# Shaping a nanobody against profilin

The target is profilin, a small actin-binding protein, here from a bony vertebrate. The binder is a nanobody of 115 residues.

Target sequence: MSWQSYVDNLMADGSCQDSAIVGYTDAKYVWAAHAGGTFSNITPQEIDVLIGKDRTSFFTNGMALGSKKCSVIRDSLHNEGDWTMDIRTKSQGGEPTYNITVGKAGKALVLVMGKEGVHGGQLNKKAFTMAEYLRKSGS

Starting nanobody: QVQLQESGGGLVQAGGSLRLSCAVSGIIGSKYDAYWYRQAPGKQRELVAIIFVGGLKLYADSAKGRFTISRDNTKNTVYLQMDNLKPEDTAVYYCNALDAEGDYWGQGTQVTVSS

Co-folded model of the target and the binder:
Amino acid sequence: MSWQSYVDNLMADGSCQDSAIVGYTDAKYVWAAHAGGTFSNITPQEIDVLIGKDRTSFFTNGMALGSKKCSVIRDSLHNEGDWTMDIRTKSQGGEPTYNITVGKAGKALVLVMGKEGVHGGQLNKKAFTMAEYLRKSGS
Amino acid sequence: QVQLQESGGGLVQAGGSLRLSCAVSGIIGSKYDAYWYRQAPGKQRELVAIIFVGGLKLYADSAKGRFTISRDNTKNTVYLQMDNLKPEDTAVYYCNALDAEGDYWGQGTQVTVSS
Repeated sequence: MSWQSYVDNLMADGSCQDSAIVGYTDAKYVWAAHAGGTFSNITPQEIDVLIGKDRTSFFTNGMALGSKKCSVIRDSLHNEGDWTMDIRTKSQGGEPTYNITVGKAGKALVLVMGKEGVHGGQLNKKAFTMAEYLRKSGS
Repeated sequence: QVQLQESGGGLVQAGGSLRLSCAVSGIIGSKYDAYWYRQAPGKQRELVAIIFVGGLKLYADSAKGRFTISRDNTKNTVYLQMDNLKPEDTAVYYCNALDAEGDYWGQGTQVTVSS
């Protein structure tokens, strides 16, 4: 099963405008992403912020994903049993904001970004369940 | 008013088979990911299988090789074929659907596997 196949299936129900599988250990880069989406531009430096030990600075300073500025809403990425982080894009010039969830597996992160109006809880479930599957499968 | 209704549960001897069905109403175009979960007494609810809109099927380790998730979009129904059942498969099985608008749960159907 290719990593792109996982991305394509995350996109198929129409709830997400973007999704990606991103390595955070030795292979620290985007493994697959929705073509033309923001997540395809995620950098190793942005990954370091996501998985870093400092879990407080980004609540004040925000973060970037594929250069898109974001606010962190809730962080349980390193918390056993949850392993998710909820993020929202910041509006620049009056554009809508979009919810994002990051789910952590053993070697990979699952990222989903909702379309306008898609609730964060739905995205959290999507990221959590895919990440749980990958973790139990050795990724 | 999305509604999910499970059926097909019951009592079966170890080694036997059951086919669970989940009738889904209120979701247009069958554009939802479908899940089966189960919960045994005193245990946390656990994922059994997923079928995505795009057709990808994922299984928990406990289900691989014995259970098959499928869907019939013309009947708007999701199935879980359970073969070679074991007493540890005894649980309430829940159908769950997730679309762009919500996260919907059935009421569950009891599966009991006797030794």

The site spans two helical stretches of profilin and nearby loops. One stretch carries Tyr6, Asn9 and Ala12, followed by a loop with Asp13 and Ser15. The other carries Gln122, Lys125, Lys126, Thr129, Met130 and Tyr133. Residues are numbered sequentially along each chain, not by an antibody scheme.

All structures and changes in binding described here are computed, and none has been checked by experiment. Each variant is built on the working design, the best one so far, and compared with it.

## The Lys125 and Met130 surfaces

Q: What does N96S+D103A do in the nanobody's CDR3 loop?

A: The variant ranks lower. Ser96 keeps the hydrogen bond that Asn96 makes to profilin's Lys125. Asp103, however, packs against that lysine and forms a salt bridge with it, whereas Ala103 hardly reaches it. Losing the charge pair is the likely cost, though the swaps are not tested separately.

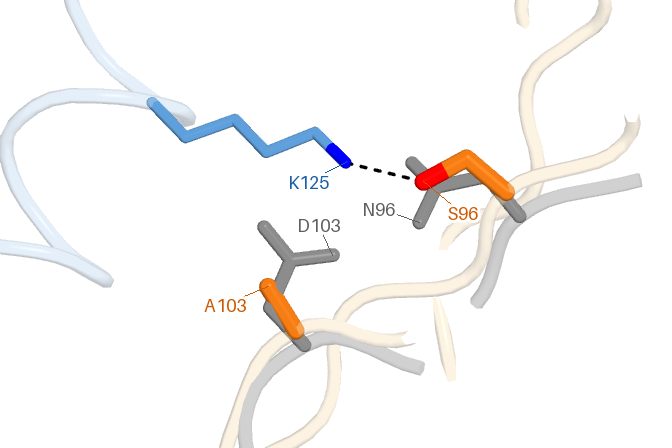
N96S+D103A beside profilin's Lys125, with old side chains in gray, new ones in orange and target residues in blue. Only one of the repeated predictions is pictured each time, with dashes for its possible hydrogen bonds; some don't hold up in repeat predictions, and the text doesn't count them.

Q: How does F52Q in CDR2 fare?

A: It is a far poorer predicted binder. Phe52 rests against profilin's Asn9 and Met130, and with glutamine there the complex cannot be modelled reliably. A polar amide is probably a poor substitute for a nonpolar side chain beside the methionine.

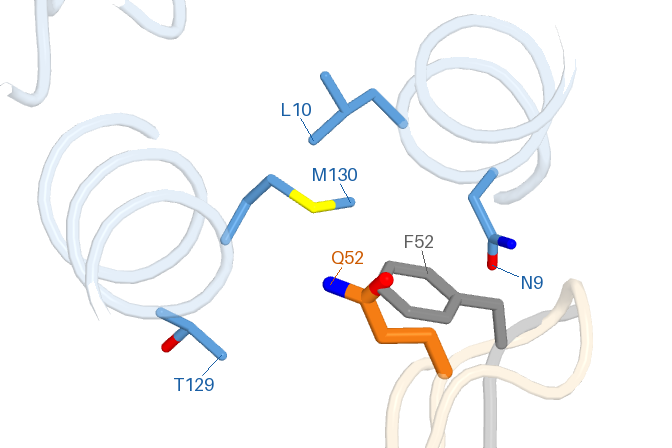
F52Q with profilin's Asn9, Leu10, Thr129 and Met130.

Q: What comes of Y35E+G102D, in CDR1 and CDR3?

A: This pair ranks far lower. In the working design, Tyr35 lies against profilin's Lys125 and Thr129, while Gly102 only grazes its Gln122. The variant has no dependable binding geometry to inspect. Acids might seem suited to a lysine-bearing helix, but they may not make up for the lost ring.

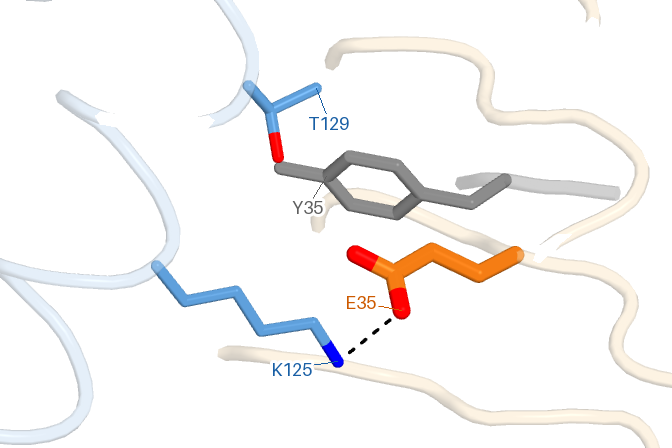
Y35E near profilin's Lys125 and Thr129.

## CDR3 and its neighbors along the Gln122 helix

Q: What happens with D99N in CDR3?

A: The variant ranks higher, and Asn99 is carried forward. Aspartate and asparagine both make a backbone hydrogen bond to profilin's Gln122, so the contacts do not explain the gain. One possibility is that removing a negative charge eases repulsion from the target's nearby Asp13.

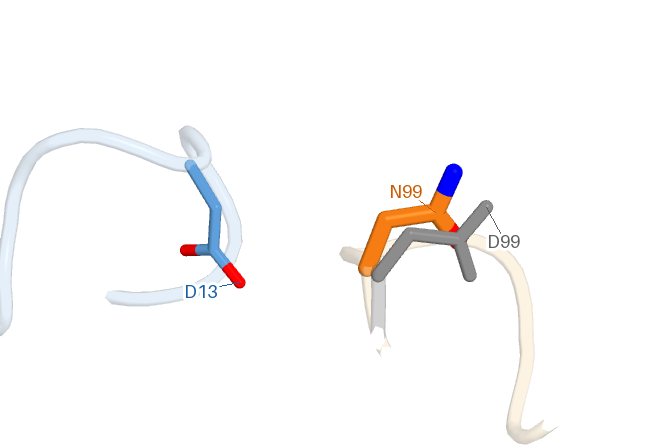
D99N with profilin's Asp13.

Q: How does N96L+A100G, also in CDR3, compare?

A: Predicted binding is poorer. Leucine cannot make Asn96's hydrogen bond to profilin's Lys125 and finds no stable contact of its own. Ala100 sits against the target's Ser15, whereas glycine only skims that area. The binder's Leu98 gains packing on profilin's Lys126, but its Tyr35 loses packing on Lys125. Either swap could be responsible.

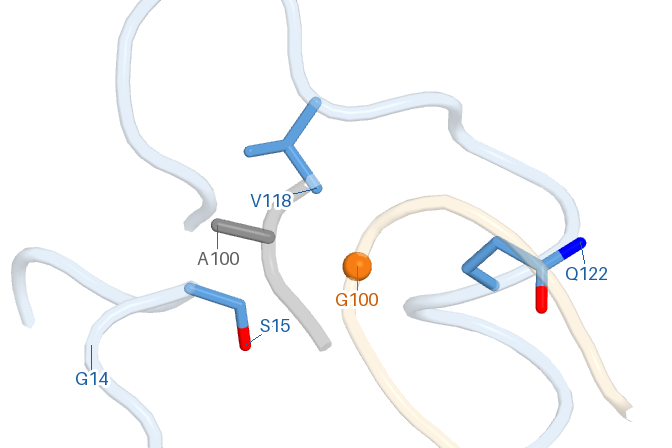
A100G among profilin's Gly14, Ser15, Val118 and Gln122.

Q: What about Y35Q+A100L, in CDR1 and CDR3?

A: The ranking falls a long way. Gln35 scarcely meets profilin's Lys125 and Thr129, both of which the tyrosine packs against. Leu100 keeps the alanine's contact with the target's Ser15, but the binder's Asn99 loses its backbone hydrogen bond to Gln122. Both the missing ring and a disturbed CDR3 may contribute.

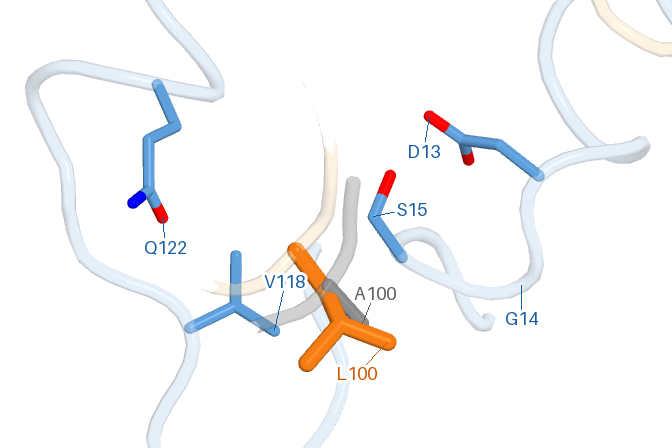
A100L with profilin's Asp13, Gly14, Ser15, Val118 and Gln122.

Q: What follows from L56N+L98W, in CDR2 and CDR3?

A: The result is a much poorer predicted binder, with no trustworthy model of the complex. In the working design, Leu56 covers profilin's Met1, Tyr6 and Asn9 and hydrogen-bonds to Asn9 through its backbone. Leu98 lies against the target's Gln122 and Lys125. Asparagine may give up nonpolar packing and tryptophan may crowd the helix, but their effects cannot be separated.

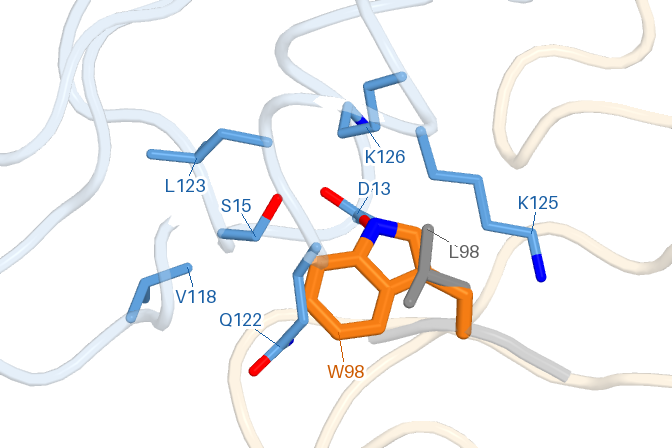
L98W, overlaid on the earlier design's pose, with profilin's Asp13, Ser15, Val118, Gln122, Leu123, Lys125 and Lys126.

Q: How does Y35W do on its own in CDR1?

A: It ranks far lower. Tryptophan packs on profilin's Lys125 and Thr129 just as tyrosine does, and the binder's Leu98 even gains contact with the target's Lys126. These contacts leave the drop unexplained. The position may need tyrosine's particular shape or its hydroxyl, beyond simply an aromatic ring.

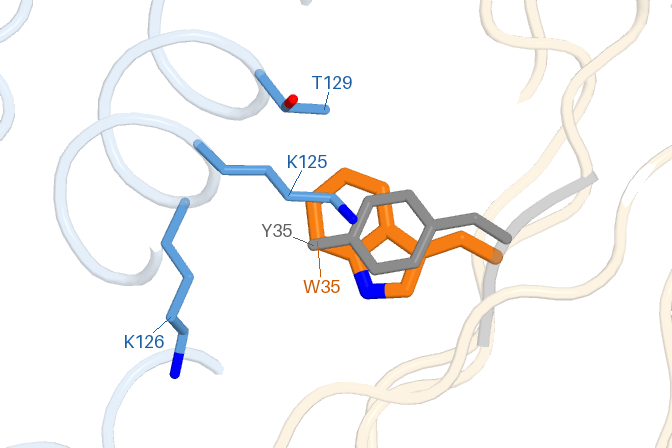
Y35W against profilin's Lys125, Lys126 and Thr129.

## CDR2 and the face from Lys125 to Tyr133

Q: What is the effect of F52M in CDR2?

A: The variant is a better predicted binder and becomes the working design. Met52 keeps the phenylalanine's contacts with profilin's Asn9 and Met130 and also reaches Leu10. A flexible, nonpolar chain seems to settle between the two helices more closely than a rigid ring.

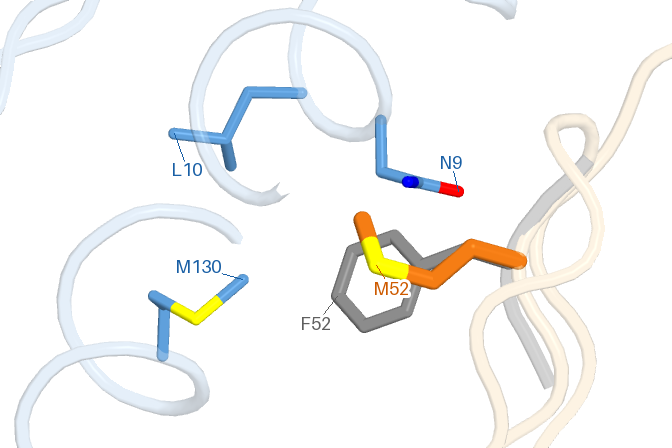
F52M with profilin's Asn9, Leu10 and Met130.

Q: Where does Y35D+N96L, in CDR1 and CDR3, rank?

A: Far lower, and its placement on the target is uncertain. The swaps remove Tyr35, which packs on profilin's Lys125 and Thr129, and Asn96, which hydrogen-bonds to Lys125. Taking two partners from the same lysine plausibly undermines this side of the interface.

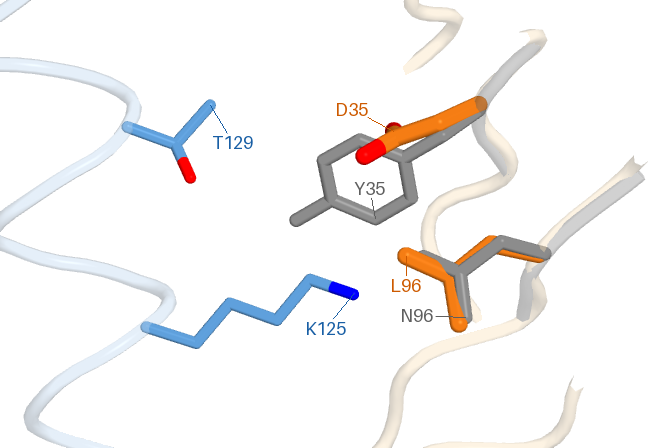
Y35D+N96L, overlaid on the earlier design's pose, near profilin's Lys125 and Thr129.

Q: How does the CDR2 pair G54P+L58I turn out?

A: Predicted binding is much poorer. Pro54 packs on profilin's Asn9 and Ala12, which glycine only brushes, but the neighboring Gly55 loses its backbone hydrogen bond to Asn9. Ile58 keeps the leucine's contact with the target's Tyr133 and loses the one with Met130. Proline may distort the turn, and isoleucine's earlier branch may limit its reach.

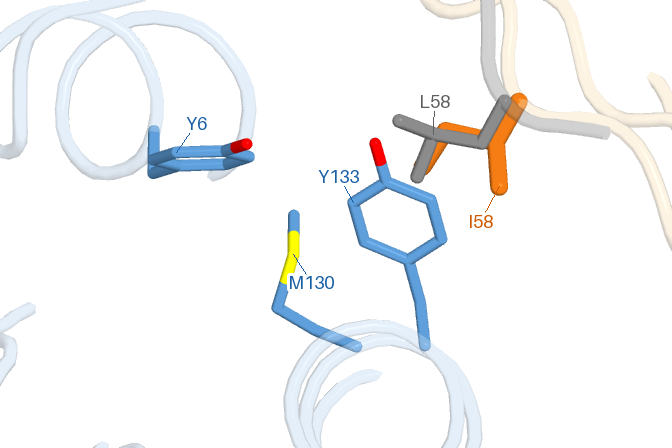
L58I with profilin's Tyr6, Met130 and Tyr133.

Q: What does M52W do in CDR2?

A: It ranks lower. Trp52 keeps profilin's Asn9 and Met130, lets go of Leu10, and reaches Thr129 and Tyr133. The binder also gains a backbone hydrogen bond from Gly54 to the target's Asn9, packing of Leu58 on Glu132, and a salt bridge from Asp61 to Lys136. However, its Gly55 and Leu56 lose their backbone bonds to Asn9, and its Tyr35 leaves Thr129. The bulky ring appears to shift the fit, at a cost the new contacts do not repay.

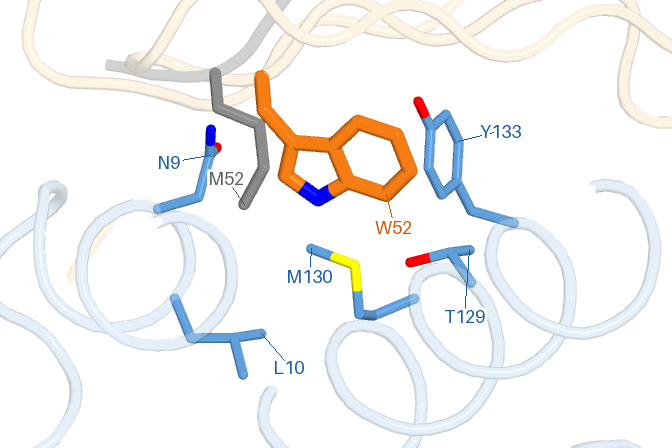
M52W among profilin's Asn9, Leu10, Thr129, Met130 and Tyr133.

## Around Lys126 and Asp13

Q: How does L98N fare in CDR3?

A: The variant is a poorer predicted binder. Leu98 packs on profilin's Gln122, Lys125 and Lys126 in the working design, whereas Asn98 makes only glancing contact with Asp13, Gln122 and Lys125. The binder's Ala100 also loses its backbone hydrogen bond to Gln122. The carbon stems of these long target side chains probably suit a nonpolar partner.

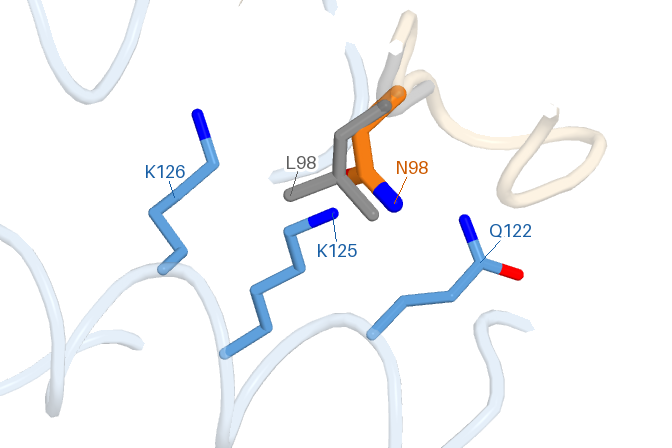
L98N beside profilin's Gln122, Lys125 and Lys126.

Q: What results from D33T+V53A, in CDR1 and CDR2?

A: This variant ranks higher, and both swaps are kept. Asp33 forms a salt bridge with profilin's Lys126 but sits close to the like charge of its Asp13. Thr33 gives up the bridge and hydrogen-bonds to Asp13 instead. Ala53 packs on the target's Ala12 and Asp13, as valine does.

Elsewhere, the binder's framework residue Leu47 gains packing on profilin's Thr129, and its Gly54 gains a backbone bond to Asn9. Its Leu98 loses contact with the target's Lys125, and its Ala100 loses both Ser15 and the backbone bond to Gln122. Relief of charge repulsion is a plausible reason for the gain, but neither swap is tested alone.

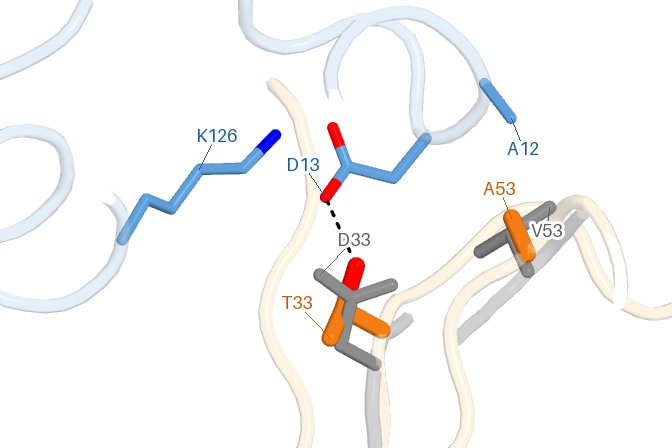
D33T+V53A with profilin's Ala12, Asp13 and Lys126.

Q: What does M52W do now that the binder carries Thr33 and Ala53?

A: It again ranks lower. This time Trp52 keeps all of the methionine's partners on profilin and adds Lys126, while the binder's Asp103 gains packing on Gln122. Yet the binder's Leu47 comes off the target's Thr129, and its Leu58 comes off Met130. In both settings, tryptophan seems to gain contact at its neighbors' expense.

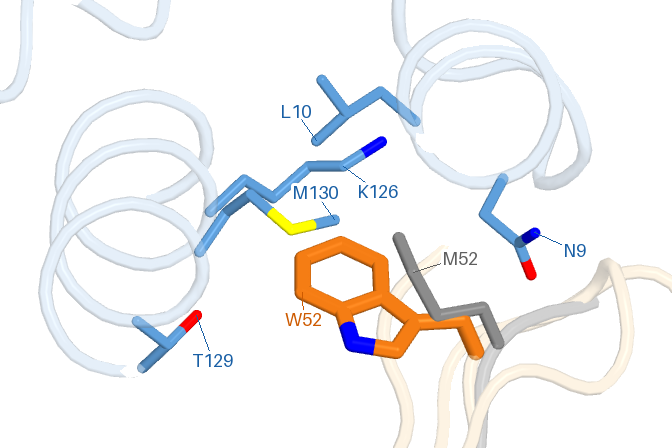
M52W with profilin's Asn9, Leu10, Lys126, Thr129 and Met130.

## The whole interface

The best design carries D33T+F52M+V53A+D99N. It ranks far higher than the starting nanobody, and its interface is predicted with confidence.

Final nanobody: QVQLQESGGGLVQAGGSLRLSCAVSGIIGSKYTAYWYRQAPGKQRELVAIIMAGGLKLYADSAKGRFTISRDNTKNTVYLQMDNLKPEDTAVYYCNALNAEGDYWGQGTQVTVSS

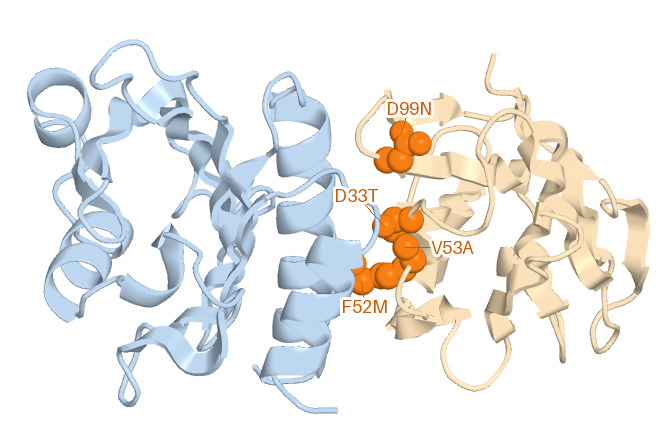
The final complex, with profilin in pale blue, the nanobody in pale orange and the side chains that differ from the start as orange spheres.

## What profilin asks of a binder

Between profilin's helices, the predictions favor a flexible, nonpolar side chain at binder position 52. Methionine, touching the target's Asn9, Leu10 and Met130, ranks above phenylalanine and tryptophan, and glutamine does very poorly. The rest of CDR2 supports it, with Leu56 on profilin's Met1 and Tyr6, Leu58 on Met130 and Tyr133, and the backbone of Gly54, Gly55 and Leu56 bonding to Asn9.

Around profilin's Lys125 and Lys126, they favor keeping the binder's Tyr35 and Leu98 for packing. Every variant that replaces Tyr35 ranks far lower, although only tryptophan is tested alone. Asn96 and Asp103 give Lys125 a hydrogen bond and a salt bridge, and paired swaps suggest that they are worth keeping too.

Near profilin's Asp13, they favor neutral polar residues: asparagine at binder position 99, and threonine at 33 together with alanine at 53. The things to avoid appear to be negative charge close to Asp13, polar replacements for nonpolar packing residues, and bulky or rigid side chains that unsettle neighboring contacts.